The target is a transcriptional regulator from an unclassified Bacteroidota bacterium, possibly just one domain of the protein.

Target sequence: MEDTQQEVEFSGPYESAFDVLEDPDRTANLKVRSKLMRRLDDYLREEGLTQEEAADRLNVPQSRISFLVNGKISKFTIDYLLNMCTRAGIEVDVTFRGSRAADPPQ

Starting nanobody, numbered sequentially along the chain: EVQLVESGGGLVQAGGSLGLSCSASGLIVSRAANGWYRQAPGKQREFVARIAEKGKTKYADTVKGRFTISRDNAKNTVYLQMNSLKPEDTAVYYCSSNYRASTPYWGQGTLVTVSS

Co-folded model of the target and the binder:
Amino acid sequence: MEDTQQEVEFSGPYESAFDVLEDPDRTANLKVRSKLMRRLDDYLREEGLTQEEAADRLNVPQSRISFLVNGKISKFTIDYLLNMCTRAGIEVDVTFRGSRAADPPQ
Amino acid sequence: EVQLVESGGGLVQAGGSLGLSCSASGLIVSRAANGWYRQAPGKQREFVARIAEKGKTKYADTVKGRFTISRDNAKNTVYLQMNSLKPEDTAVYYCSSNYRASTPYWGQGTLVTVSS
Repeated sequence: MEDTQQEVEFSGPYESAFDVLEDPDRTANLKVRSKLMRRLDDYLREEGLTQEEAADRLNVPQSRISFLVNGKISKFTIDYLLNMCTRAGIEVDVTFRGSRAADPPQ
Repeated sequence: EVQLVESGGGLVQAGGSLGLSCSASGLIVSRAANGWYRQAPGKQREFVARIAEKGKTKYADTVKGRFTISRDNAKNTVYLQMNSLKPEDTAVYYCSSNYRASTPYWGQGTLVTVSS
């Protein structure tokens, strides 16, 4: 909950003359990328690295460090971020909550 | 304008101690990573110590156990306490500050000379 803020979610569909369509695939993807980027940003703050040192440590161009700290989420895929986590020594575990996978998109 | 001003350099005999200060203006040291680097004549600048925004410290192997980085957030100042000094510690010492993985700001340096 605290991780994203806008968070929120939707309290359910609403009725109107027009249905409102949401893209749950994009939303789920953005939530995962946001969490990974936040964890990597915390890692950078914990280590105190300069841009050049961070780029060397994570084996990415300096521009990618700049994109990360400026929150440029569209510049990253989940795969790219997971590789950065691995290079940082950050273990990523995936857990599931209840039966939410069966819920329809909102 | 960001300014970092080092002080405390000077001549000291081997085995002695010296404390360096870095007074910052135009940035907040508690919200930055703060570091000390040094450059001996004819050599590349090398890492000495850093303290991250969240307080984690890191030291070069050549100074571990002898040097301590700290900061006083109320004075917006970063310190380097240097004990058991050796002639090979002779260098110009620079402080640095960078917000979250950015290109650092640098001070002008303070000379430390350790005589045999």

All structures and binding effects described here are predicted by computation, and none has been measured.

## Step 1: Ala101Ser

Ala101, in the nanobody's CDR3, rests against the target's Leu44. With serine in its place, predicted affinity decreases sharply, and no reliable binding pose emerges. A hydroxyl group is probably costly to bury beside a nonpolar leucine. The starting design remains the current lead.

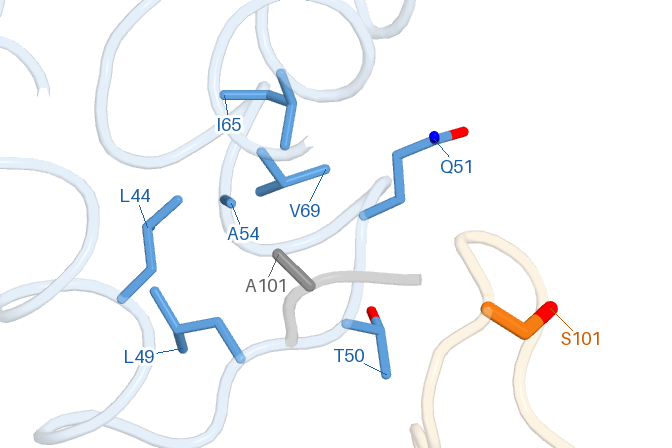
Ala101Ser overlaid on the earlier pose near target Leu44, Ile65 and Val69, with the old side chain gray, the new one orange and target residues blue. Here and below, any dashes link polar atoms that lie close in one sampled model; the text follows the consensus of the predictions, so the two can differ.

## Step 2: Arg100Ala + Thr103Asn

In CDR3, Arg100 forms a salt bridge with the target's Asp41, hydrogen-bonds to the Val69 backbone, and lies against both residues and the like-charged Arg45. Thr103 only grazes the target's Gln51.

Predicted affinity decreases, and the pair is dropped. Asn103 now leans on Gln51, but Ala100 reaches only Arg45. Losing arginine's contacts is a plausible cause, though the two changes cannot be separated.

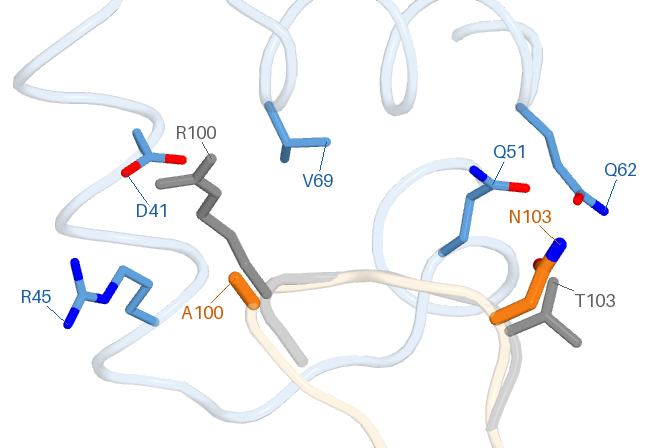
Arg100Ala + Thr103Asn with target Asp41, Arg45, Gln51 and Val69.

## Step 3: Pro104Val

Pro104 of CDR3 sits against the target's Thr50. Valine brings a decrease in predicted affinity and is not kept. The pose is too uncertain to assign contacts, but proline's ring restricts the backbone and may help hold the loop in shape.

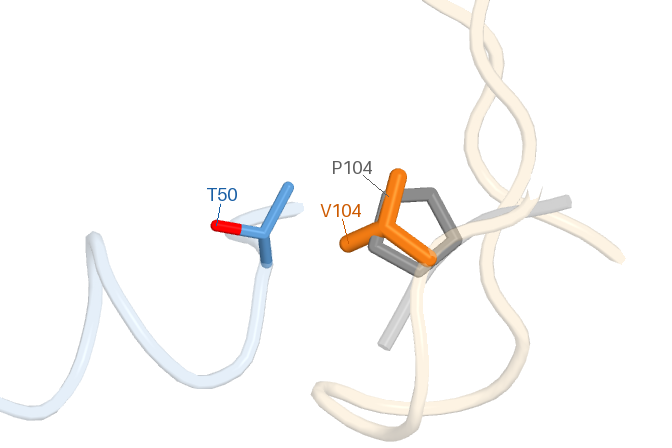
Pro104Val beside target Thr50.

## Step 4: Arg50Ile

Arg50, in CDR2, hydrogen-bonds to the backbone of the target's Glu47 and touches Gly48, with the target's positive Arg57 nearby. Predicted affinity decreases steeply, no dependable pose is found, and arginine stays. Isoleucine cannot make the side-chain hydrogen bond, which seems to matter more than relieving any charge repulsion.

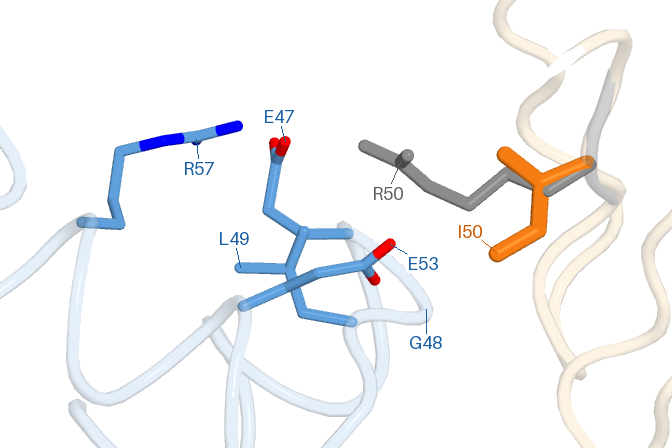
Arg50Ile overlaid on the earlier pose near target Glu47, Gly48 and Arg57.

## Step 5: Ala33Pro + Ser102Gly

Ala33 of CDR1 contacts the target's Gly48, while Ser102 of CDR3 shares a backbone-to-backbone hydrogen bond with the target's Gln51.

The result is a large decrease in predicted affinity, without a trustworthy pose, so both are discarded. Proline could distort CDR1, or glycine could loosen CDR3; either might be responsible.

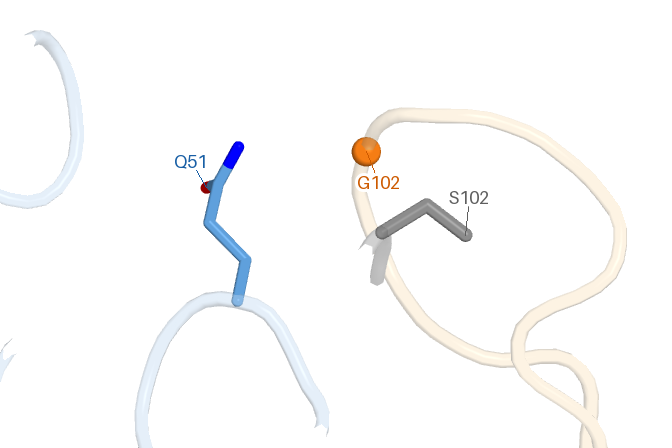
Ser102Gly overlaid on the earlier pose beside target Gln51.

## Step 6: Lys58His

Lys58, in CDR2, has no consistent contact with the target. With histidine here, predicted affinity increases, and the variant becomes the current lead.

His58 lies against the target's Glu47 and hydrogen-bonds to its backbone. The nanobody's Arg50 also gains a salt bridge with the target's Glu53. A compact polar ring probably settles on this helix end more readily than a flexible lysine does.

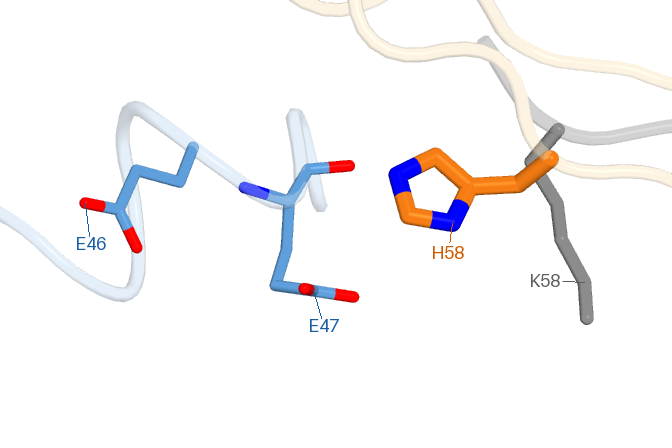
Lys58His with target Glu46 and Glu47.

## Step 7: His58Tyr

Tyrosine replaces the new histidine and its contacts with the target's Glu47. Predicted affinity decreases, so His58 is retained.

Tyr58 touches both Glu46 and Glu47 of the target, hydrogen-bonding to the backbone of the first and also to the second. However, the nanobody's Lys56 loses its salt bridge with Glu47. The larger ring may disturb its surroundings, although the contacts alone do not clearly explain the result.

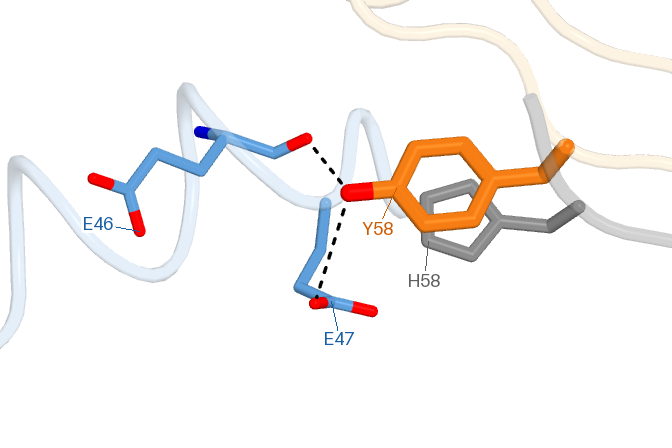
His58Tyr with target Glu46 and Glu47.

## Step 8: Ala101Ser

Serine is tried in the His58 background, where Ala101 still rests on the target's Leu44. Again predicted affinity decreases sharply, with no reliable pose, and alanine stays. The repeat supports the inference that this site tolerates a polar group poorly.

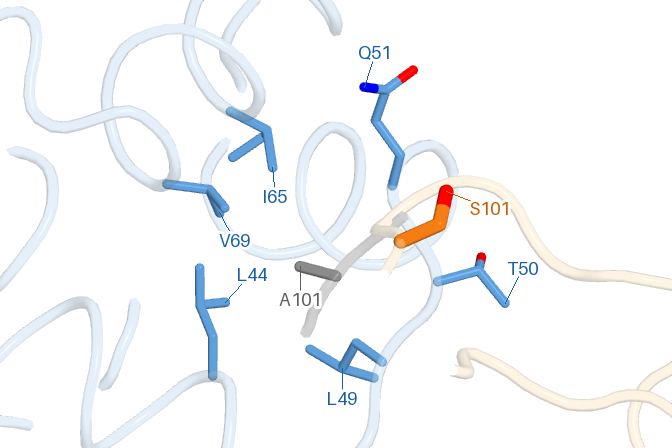
Ala101Ser overlaid on the earlier pose near target Leu44, Ile65 and Val69.

## Step 9: Arg100Tyr

Arg100 still spans the target's Asp41, Arg45 and Val69, with its salt bridge to Asp41. Tyrosine causes a large decrease in predicted affinity and is set aside. No convincing pose results, but the long, rigid side chain may not fit where arginine can bend.

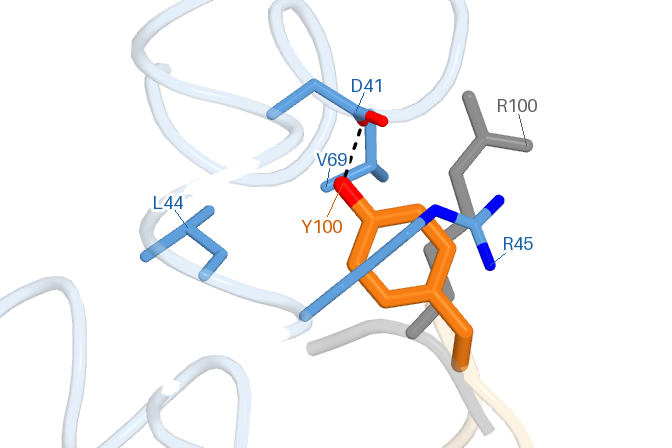
Arg100Tyr with target Asp41, Leu44, Arg45 and Val69.

## Step 10: Arg100His

The same arginine, paired with the target's Asp41 and close to its Arg45, now becomes histidine. Predicted affinity increases, making this the current lead, with His58 and His100.

His100 hydrogen-bonds to Asp41 and nestles against Asp41, Leu44, Arg45 and Val69. Elsewhere, the nanobody's Asn98 gains a hydrogen bond to the target's Gly48 backbone. Three nanobody contacts fade: Arg50 with Leu49, Lys56 with Glu47, and Ala101 with Leu44. Histidine seems to fill the site better than alanine, with less bulk than tyrosine. Being mostly neutral, it probably also eases repulsion from Arg45.

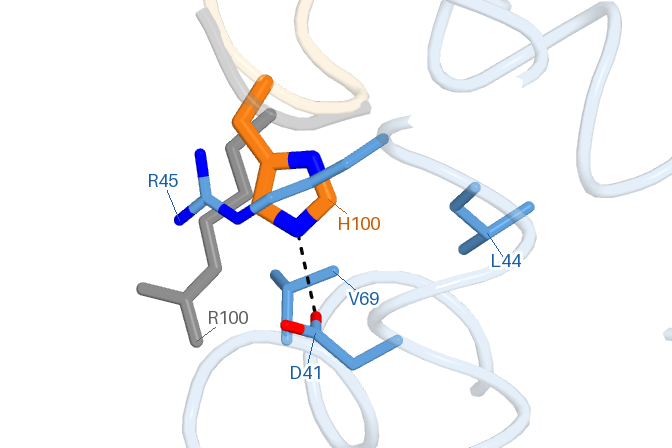
Arg100His with target Asp41, Leu44, Arg45 and Val69.

## Step 11: Pro104Val

In the current lead, Pro104 still sits on the target's Thr50. Predicted affinity decreases with valine, so proline remains. Val104 keeps the Thr50 contact, but the nanobody's Asn98 loses its bond to the target's Gly48. This suggests that proline helps position the rest of CDR3.

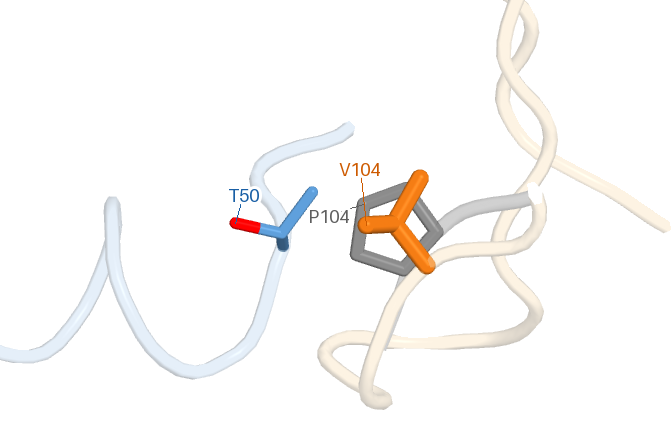
Pro104Val beside target Thr50.

## Step 12: Asn98Val

Asn98, in CDR3, hydrogen-bonds to the backbone of the target's Gly48 and Leu49 and touches Thr50. A decrease in predicted affinity follows, and the change is dropped.

Val98 keeps only the Thr50 contact. The nanobody's Ala101 gains a backbone hydrogen bond with the target's Gln51, but Arg50 loses its salt bridge to the target's Glu53, and His100 loses contact with Leu44. The exposed backbone of this target loop probably needs a polar partner.

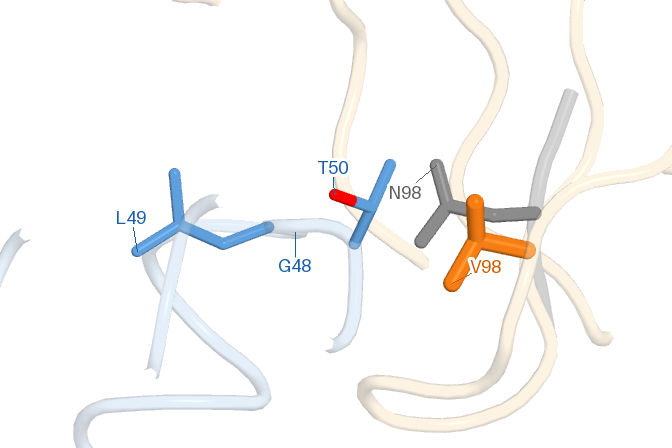
Asn98Val with target Gly48, Leu49 and Thr50.

## Step 13: His58Tyr + Pro104Val

At this stage, His58 touches the target's Glu47 and hydrogen-bonds to the Glu46 backbone, while Pro104 contacts Thr50. Predicted affinity decreases steeply, no credible pose emerges, and the current lead stands. Each change was unfavorable alone, so their costs may be adding up.

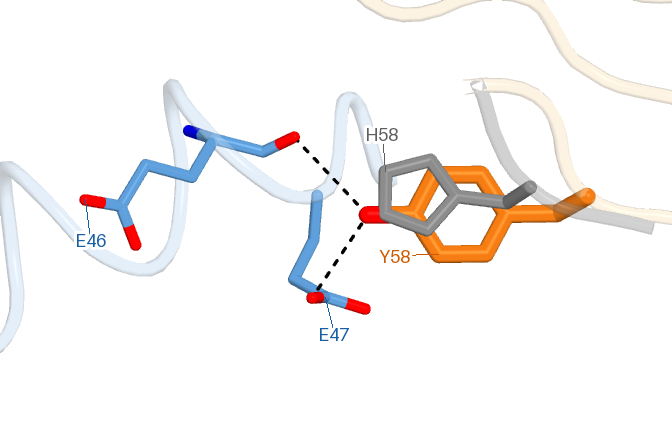
His58Tyr with target Glu46 and Glu47.

## Step 14: Asn98His + Tyr99Lys

Asn98 bonds to the backbone of the target's Gly48 and Leu49 and touches Thr50. Its CDR3 neighbor Tyr99 makes no lasting target contact.

Together the changes increase predicted affinity, and both join the current lead. His98 keeps the Gly48 hydrogen bond and lies against Leu49 and Thr50, while Lys99 has no stable contact. Unlike valine, histidine offers a polar group along with its packing surface. That may explain the gain, but an indirect contribution from Lys99 cannot be excluded.

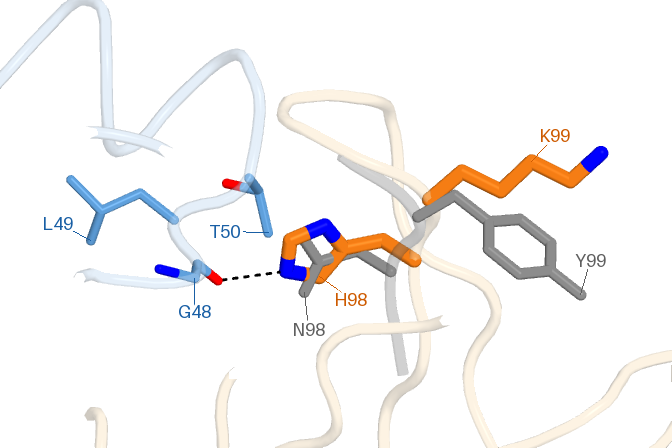
Asn98His + Tyr99Lys with target Gly48, Leu49 and Thr50.

## Step 15: Arg50Asn

Arg50 now touches the target's Glu47 and Gly48, still bonding to the Glu47 backbone near Arg57. With asparagine, predicted affinity decreases sharply and the pose becomes unreliable, so arginine is kept. Asparagine can donate hydrogen bonds, which suggests that arginine's reach or charge matters as well.

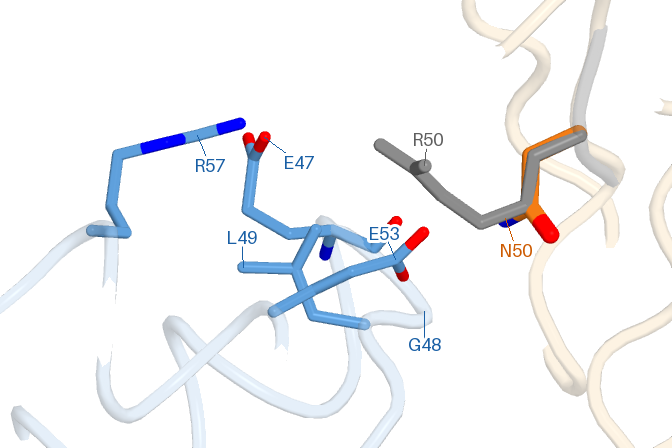
Arg50Asn overlaid on the earlier pose near target Glu47, Gly48 and Arg57.

## Step 16: Ala33Pro + Arg50His

Both Ala33 and Arg50 contact the target's Gly48, and Arg50 also holds Glu47. The decrease in predicted affinity is large, no dependable pose is found, and neither change is adopted. Histidine's shorter reach fits the earlier losses at position 50, but Pro33 could also be responsible.

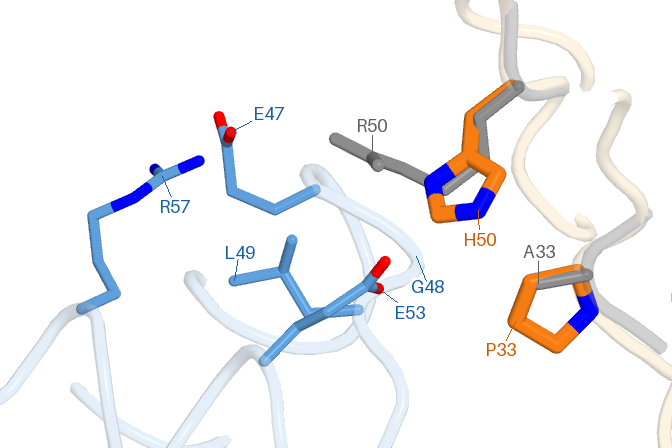
Ala33Pro + Arg50His overlaid on the earlier pose near target Glu47, Gly48 and Arg57.

## Step 17: Ala101Leu

Ala101 now only brushes the target's Leu44, Leu49, Thr50, Gln51, Ile65 and Val69. Leucine decreases predicted affinity, so alanine stays.

Leu101 presses against Leu44, Ile65 and Val69, and the nanobody's Lys56 regains its salt bridge with the target's Glu47. Yet Tyr37, Arg50 and His100 lose packing against the target's Glu53, Glu47 and Val69, respectively. Leucine suits the pocket's nonpolar character, but its bulk may push the surrounding interface apart.

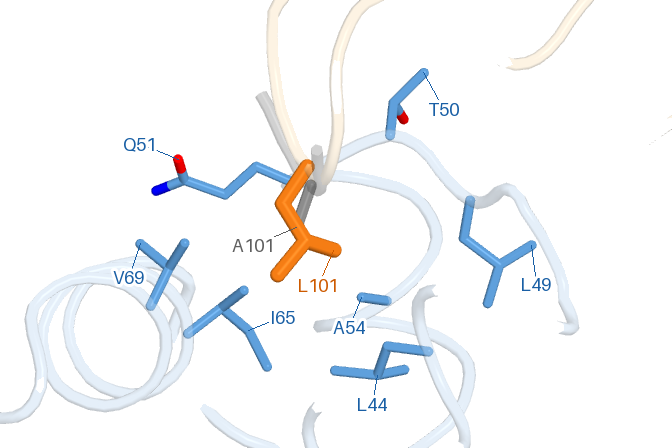
Ala101Leu with target Leu44, Ile65 and Val69.

## What the predictions favor

The best design is the lead from step 14, carrying Lys58His + Asn98His + Tyr99Lys + Arg100His. Its predicted affinity is much higher than the starting design's, and its modelled interface is moderately confident.

Final sequence: EVQLVESGGGLVQAGGSLGLSCSASGLIVSRAANGWYRQAPGKQREFVARIAEKGKTHYADTVKGRFTISRDNAKNTVYLQMNSLKPEDTAVYYCSSHKHASTPYWGQGTLVTVSS

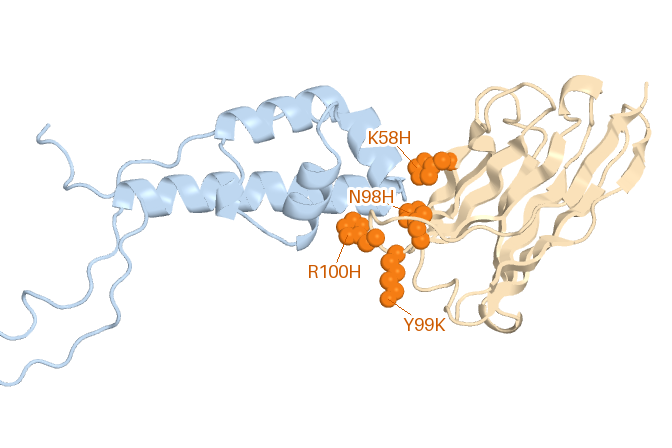
The final complex, with the target pale blue, the nanobody pale orange and the changed side chains as orange spheres.

The predictions favor a binder that hydrogen-bonds to the exposed backbone from the target's Glu46 to Gln51. Nanobody position 50 appears to need arginine's long, positive side chain. Compact polar rings suit position 58, against the target's Glu46 and Glu47, and position 100, among Asp41, Leu44, Arg45 and Val69. Position 98 favors a hydrogen-bonding side chain, with histidine performing best in the company of Lys99.

Position 101 favors a small nonpolar residue, and position 104 favors proline against the target's Thr50. The nanobody's Ala33 on Gly48 and Ser102 on Gln51 also contribute contacts, though neither was changed alone. Two untested contacts persist: framework Tyr37 with the target's Glu53, and the nanobody's own Glu53 with the target's Arg45.

The predictions argue against shortening Arg50, placing tyrosine at 58 or 100, putting valine at 98 or 104, and making position 101 polar or bulky. Proline at 33 is also suspect, although it appeared only in paired changes.